# Shaping a nanobody against an antiporter subunit

The target is the putative subunit E of a monovalent cation/H+ antiporter from Corynebacterium, possibly just one domain of it.

Target sequence: MNALIYIPWLIKEIVVSSVSLAASALRPRTGFDPVVVAYPLRVSSQWQMFWFSTSITVTPGTLSLGFRAPVEPGAPTTLLVQAVHGSDQREVIEGLADMEARLAPSVKGQELELAENYYWRVK

Starting nanobody, numbered sequentially along the chain: QVQLQESGGGLVQAGGSLRLSCAASGSIDSIYYMGWYRQAPGKQREFVAISEPGGPDYAGSVKGRFTISRDNAKNTVYLQMNSLEPEDTAVYYCNVDTFYGNYWGQGTQVTVSA

This is the structural model for those sequences.
Amino acid sequence: MNALIYIPWLIKEIVVSSVSLAASALRPRTGFDPVVVAYPLRVSSQWQMFWFSTSITVTPGTLSLGFRAPVEPGAPTTLLVQAVHGSDQREVIEGLADMEARLAPSVKGQELELAENYYWRVK
Amino acid sequence: QVQLQESGGGLVQAGGSLRLSCAASGSIDSIYYMGWYRQAPGKQREFVAISEPGGPDYAGSVKGRFTISRDNAKNTVYLQMNSLEPEDTAVYYCNVDTFYGNYWGQGTQVTVSA
């Protein structure tokens, strides 16, 4: 992680997400569509995993719910993430993948090992 | 939006050298990273080298043999590959991070014969 690049980008994400969430909360009828995604991590370092989870939680509109152990040896650790604006679950996954890659550029190009049932709606 | 044009790939004998280039154009005002990744047949794409503000960083398998450099006036990143080995055979991709997005080139084939 290069903090000189990652931290300014993260601050920008926090500001943008804060404005977006505030605007949504002021609407008479919200467009909230919460989703939980099972995000398959590409990072394996405990330090990177904690930084990634922390970055998600400090960003308004997303919350890290916890890590789930690999389903079999060699499978990725899964991070459960709730997003309040989850009408397009692919966009949620893509945003998380971008954040992970900015935190750890060495994982760029690795394909995400998404499970078939990687998301569910929260009512 | 950012367009990337790679060049410099080809066929070379083991122990030889190649220099890859990647020119960025378009909305280039907030480019943070420029780097190189590669994908051998049947394998996942892997990190090779990145140019970042704290200096270059390399994958262990290429350290000492490959050198990344950047020409900011031309928004071009170069990868000088020396002492090439058959294991370096892959499609090499340029990658750029901006403030707003991540962009990949089309790739250039590098083949190292024994």

The target's site joins a helical face, including Ile5, Trp9 and Lys12, to a stretch running from Arg102 through Pro105 to the loop bearing Lys108. The structures and every shift in binding described here are computed predictions, unconfirmed by measurement.

Each trial alters the template, meaning the best design so far. Changes always refer to nanobody residues.

## CDR1 and CDR3 along the helices

Q: What does Phe99Ile/Tyr100Trp do in CDR3?

A: Predicted binding is stronger. Ile99 keeps phenylalanine's packing and backbone hydrogen bond with target Lys12 and adds packing against target Trp9. Tyr100 only grazed target Arg102, whereas Trp100 rests against Lys12, whose long hydrocarbon stem plausibly suits a broad ring. The pair becomes the template.

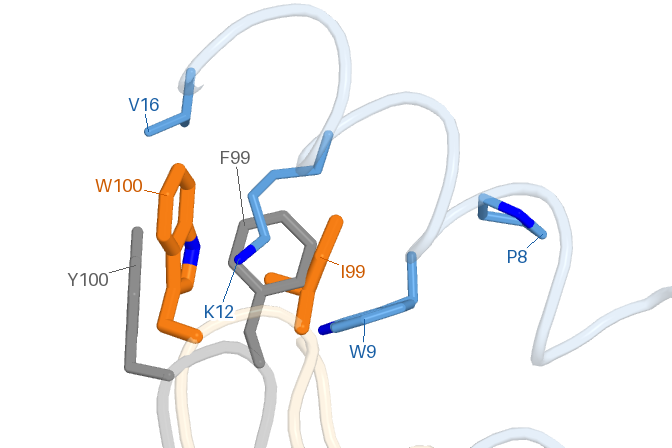
Phe99Ile/Tyr100Trp beside target Trp9 and Lys12, with old side chains gray, new ones orange and target residues blue. Only one of the repeated predictions is pictured each time, with dashes for its possible hydrogen bonds; a bond that most other predictions lack is treated as absent in the text.

Q: How does Tyr32Gly/Tyr33Asp/Ile99Leu/Asn102Arg fare?

A: It brings a large predicted loss, with no reliable binding pose. The two CDR1 tyrosines covered target Ile5 and Pro105, and glycine and aspartate offer little nonpolar surface in exchange. The new arginine might also be repelled by target Arg102 and Lys108.

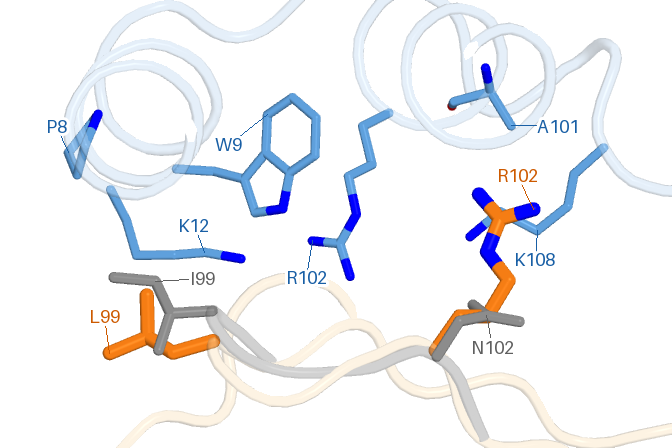
Ile99Leu/Asn102Arg overlaid on the template's pose, near target Trp9, Lys12, Arg102 and Lys108.

Q: What about Tyr32Phe/Thr98Arg?

A: Predicted binding is much weaker, and the placement becomes uncertain. Phenylalanine retains the ring that lay against target Ile5. Thr98 made a backbone hydrogen bond to target Arg102, so arginine here could crowd like charges together, though the pair cannot be separated.

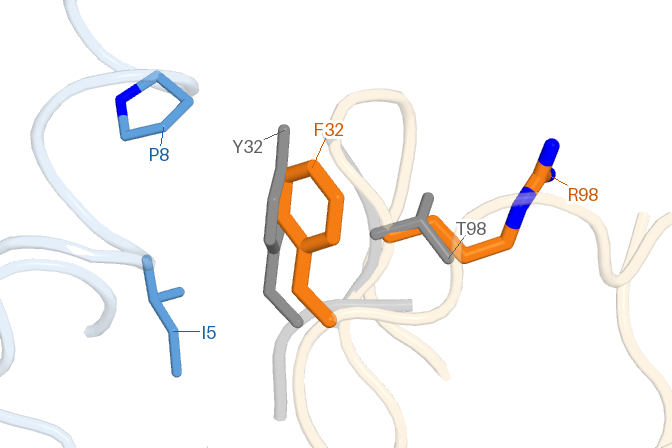
Tyr32Phe/Thr98Arg with target Ile5 and Pro8.

Q: And Tyr32Asn/Gly101Ser?

A: This is a predicted gain, and both changes enter the template. Asn32 still lies against target Ile5, so that contact needs no ring. Ser101 keeps glycine's backbone hydrogen bond to target Arg102. These preserved contacts leave the improvement unexplained.

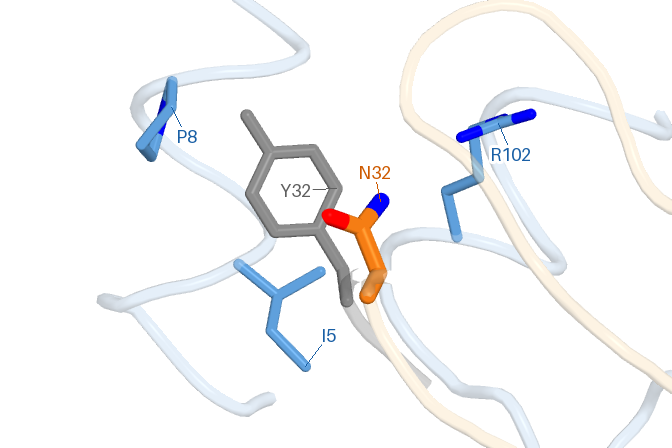
Tyr32Asn near target Ile5, Pro8 and Arg102.

## Facing the target's positive charges

Q: What follows from Tyr33Lys/Asp97Ser/Ile99Leu/Ser101Tyr?

A: The set is expected to hurt badly, and no dependable complex emerges. In the template, Asp97 forms salt bridges with target Arg102 and Lys108, while Tyr33 hydrogen-bonds to Lys108. Removing the acid and adding a lysine probably makes a poor match for this positive patch.

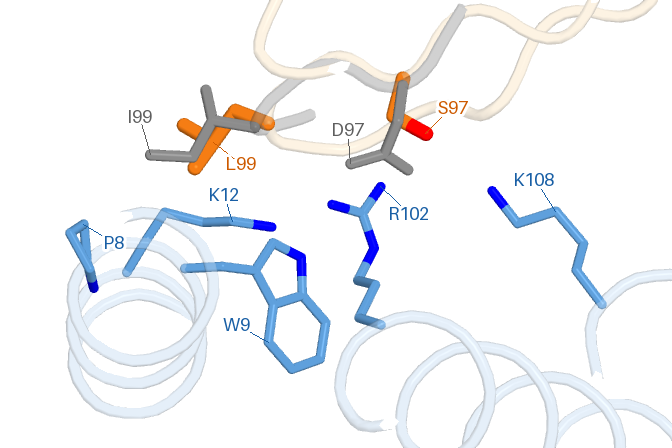
Ile99Leu/Asp97Ser overlaid on the template's pose, with target Trp9, Lys12, Arg102 and Lys108.

Q: How does Tyr33Val/Asn102Gly compare?

A: Predicted binding is far weaker, with the pose unresolved. Valine cannot supply tyrosine's hydrogen bond to target Lys108. Asn102 only brushed target Asp98, Arg102 and Lys108, but glycine might loosen CDR3. Either change could be responsible.

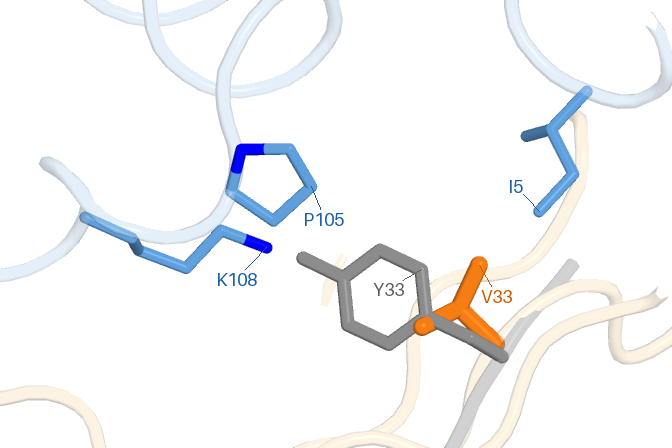
Tyr33Val overlaid on the template's pose, beside target Ile5, Pro105 and Lys108.

Q: What happens with Ile99Lys/Asn102Ser?

A: A large predicted loss follows, without a trustworthy pose. Ile99 nestled against target Trp9 and Lys12, with backbone hydrogen bonds to both. Lysine would put positive charge beside Lys12, a possible source of repulsion.

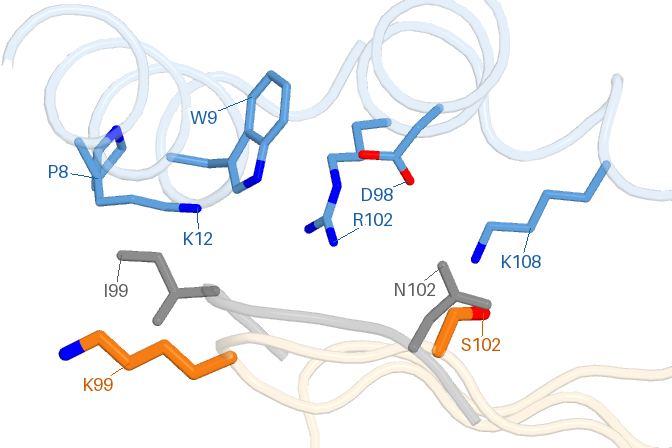
Ile99Lys/Asn102Ser with target Trp9, Lys12, Arg102 and Lys108.

## CDR2 and CDR3 across the site

Q: What is the effect of Ile50Phe/Ile99Val?

A: The pair is expected to hurt considerably, and the nanobody finds no convincing position. Ile50 in CDR2 sat against target Pro105, where a rigid ring may fit less well. Valine shortens the side chain serving target Trp9 and Lys12.

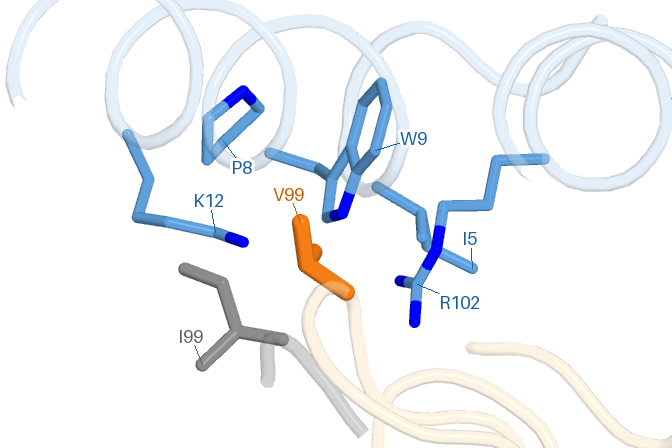
Ile99Val overlaid on the template's pose, near target Pro8, Trp9 and Lys12.

Q: Where does Glu52Arg/Asn95Gln/Asp97Asn/Asn102Asp lead?

A: To much weaker predicted binding and an uncertain pose. Glu52 hydrogen-bonded to target Asn2, and Asn95 to target Lys108. Both are altered just as Asp97 loses the charge behind its salt bridges. The new acid at 102 does not rescue the combination.

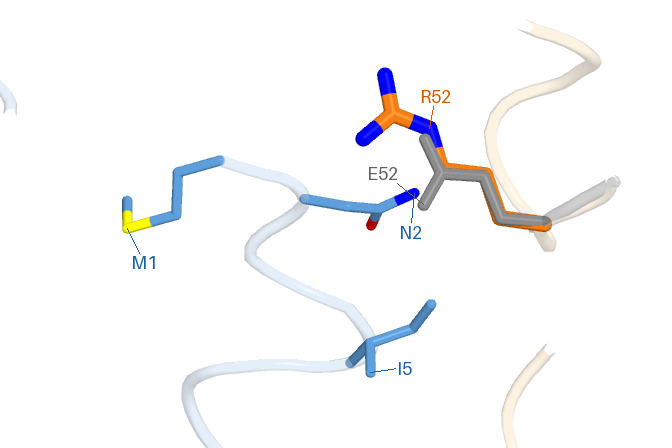
Glu52Arg overlaid on the template's pose, beside target Met1, Asn2 and Ile5.

Q: What does Ile99Arg/Asn102Ala do?

A: It gives a steep predicted loss and no settled pose. Like lysine, arginine replaces compact packing with a positive charge near target Lys12. Asn102 again changes too, so charge remains only one possible cause.

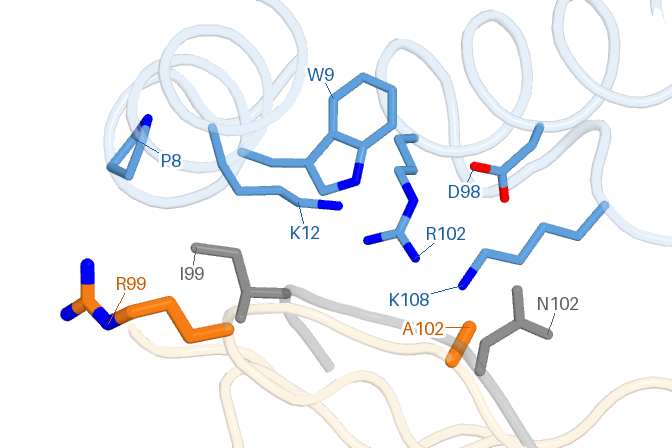
Ile99Arg/Asn102Ala with target Trp9, Lys12, Arg102 and Lys108.

Q: What about Ile50Tyr/Glu52Leu?

A: Predicted binding is much weaker. Tyr50 still meets target Pro105, but Leu52 cannot make glutamate's hydrogen bond to target Asn2 and only skims Asn2 and Ile5. The nanobody's Pro53 also loses its backbone bond to Asn2, and framework Gln44 lets go of target Glu111. Such scattered losses suggest that the whole nanobody shifts.

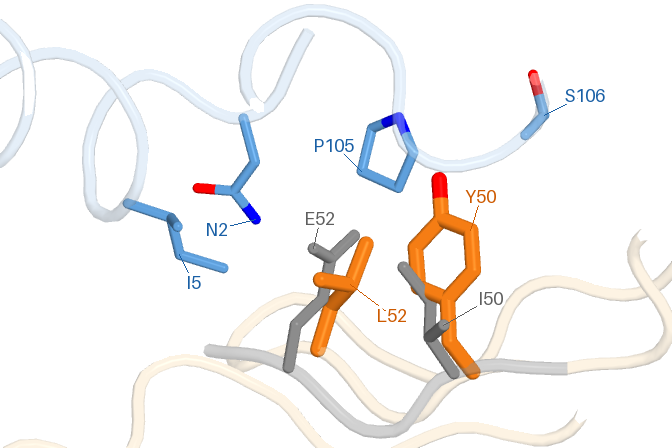
Glu52Leu/Ile50Tyr with target Asn2, Ile5, Pro105 and Ser106.

## Around target Ile5, Lys12 and Lys108

Q: How does Tyr33Arg/Asp97Leu fare?

A: It is expected to hurt greatly, leaving no credible pose. Leucine cannot form Asp97's salt bridges, and arginine puts positive charge where Tyr33 bonded to target Lys108. Both plausibly work against the same basic patch.

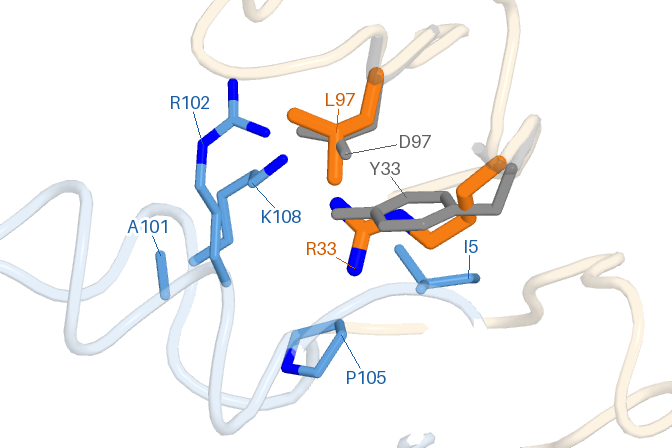
Tyr33Arg/Asp97Leu overlaid on the template's pose, with target Arg102, Pro105 and Lys108.

Q: And Asp97Ser/Ile99Phe?

A: The predicted loss is large, and the pose is in doubt. Phe99 reached target Lys12 in the starting design, so it can be accommodated. That points toward the missing salt bridges at 97, although isoleucine's packing against target Trp9 may be missed too.

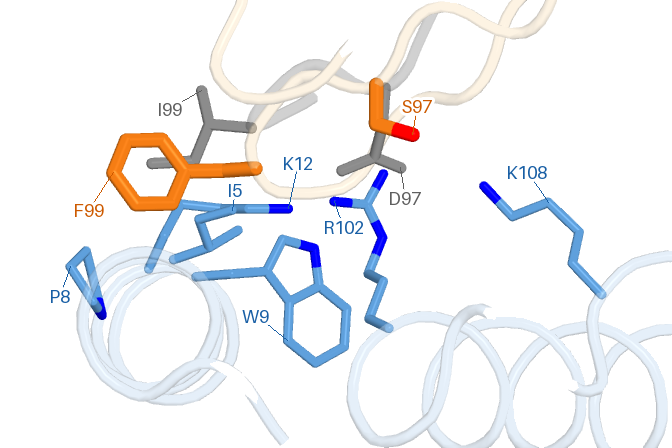
Ile99Phe/Asp97Ser overlaid on the template's pose, near target Trp9, Lys12, Arg102 and Lys108.

Q: What comes of Tyr33Asp/Ser101Asp?

A: Predicted binding is far weaker, with no firm placement. Acids might seem natural partners for target Lys108 and Arg102. However, Ser101 bonded through its backbone, and Tyr33 also covered nonpolar target Ile5 and Pro105. The new charges may lose water without reaching a partner.

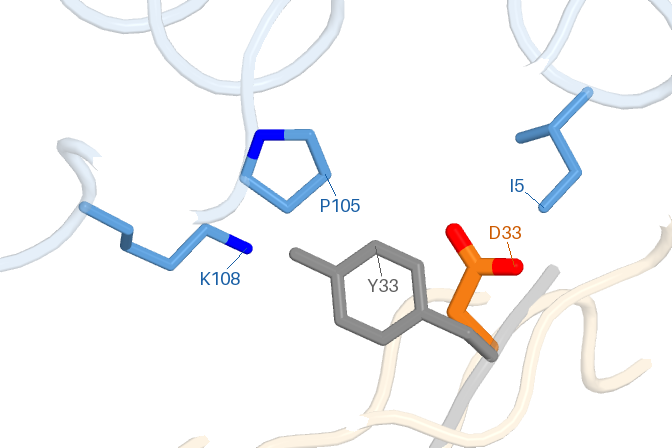
Tyr33Asp overlaid on the template's pose, beside target Ile5, Pro105 and Lys108.

Q: What does Ile28Thr/Tyr33Thr/Pro53Ile/Pro56Thr do?

A: The set is expected to help and becomes the template. Ile53 keeps proline's backbone bond to target Asn2 and its packing on Ile5, while losing Leu4. The nanobody's Glu52 now packs against Ile5 too.

Thr33 only grazes Ile5, giving up tyrosine's contacts with target Pro105 and Lys108, so those are dispensable in this setting. Positions 28 and 56 make no lasting target contact before or after. Replacing two prolines may let CDR2 settle differently, but the contacts do not single out a cause.

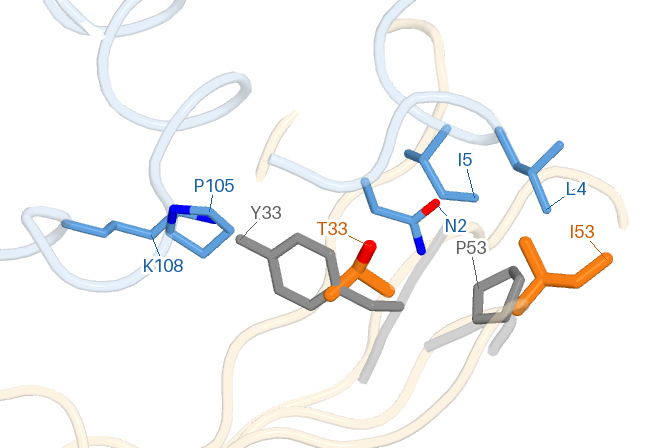
Pro53Ile/Tyr33Thr with target Asn2, Leu4, Ile5, Pro105 and Lys108.

Q: What happens with Asn32Tyr/Asn95Arg?

A: A large predicted loss results, with no reliable pose. Tyr32 lay against target Ile5 in earlier templates, which makes position 95 the likelier culprit. Asn95 both hydrogen-bonded to and packed against target Lys108, where arginine would add bulk and like charge.

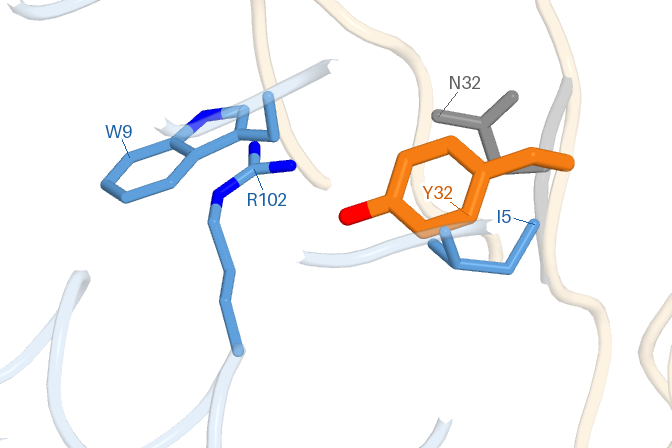
Asn32Tyr overlaid on the template's pose, near target Ile5, Trp9 and Arg102.

Q: How does Ile50Ala/Trp100Leu compare?

A: Predicted binding is much weaker, and no clear pose forms. Both changes shrink packing side chains, one against target Pro105 and the other against target Lys12. Reduced surface coverage is a reasonable explanation.

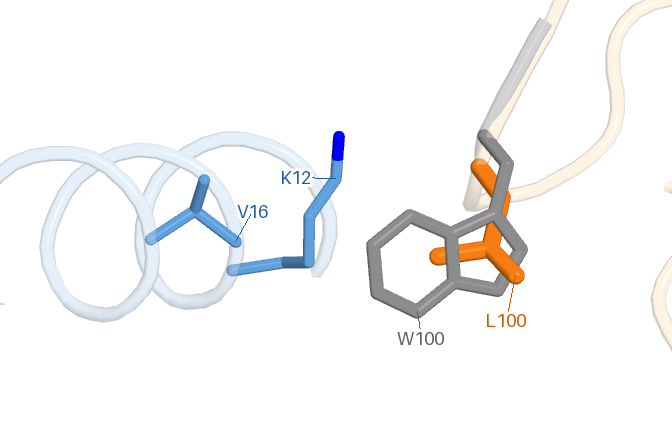
Trp100Leu beside target Lys12 and Val16.

## The whole interface

The best design combines Phe99Ile/Tyr100Trp, Tyr32Asn/Gly101Ser and Ile28Thr/Tyr33Thr/Pro53Ile/Pro56Thr. Its predicted binding is far stronger than the starting nanobody's, and its interface is modelled with confidence.

Final sequence: QVQLQESGGGLVQAGGSLRLSCAASGSTDSINTMGWYRQAPGKQREFVAISEIGGTDYAGSVKGRFTISRDNAKNTVYLQMNSLEPEDTAVYYCNVDTIWSNYWGQGTQVTVSA

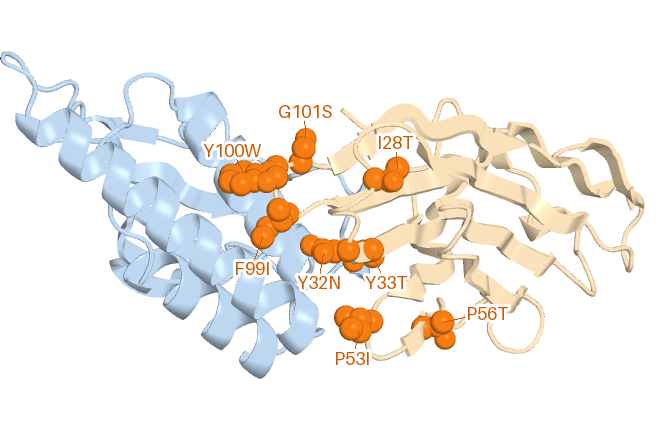
The final complex, with the target pale blue, the nanobody pale orange and side chains that differ from the start as orange spheres.

The predictions favor an acid at nanobody position 97 and a small, neutral hydrogen-bonding residue at 95, both facing target Lys108. They favor branched, nonpolar Ile99 against target Trp9 and Lys12, with the broad ring of Trp100 alongside. The backbones of Thr98 and Ser101 hold target Arg102.

In CDR2, the preferred arrangement puts Ile50 on target Pro105, with polar Glu52 and nonpolar Ile53 meeting target Asn2 and Ile5. CDR1 can manage with small polar residues at 32 and 33. The framework, never varied, contributes too: Tyr37, Gln44, Arg45, Phe47 and Trp104 engage the target between Pro105 and Glu111.

The predictions argue against adding positive charge near this basic site, removing Asp97, resizing Ile50 or replacing Glu52. Every variant that replaces Asn102 also shows a predicted loss, despite that residue's faint contacts. Because all changes come in groups, these preferences are firmer for the combinations than for any single residue.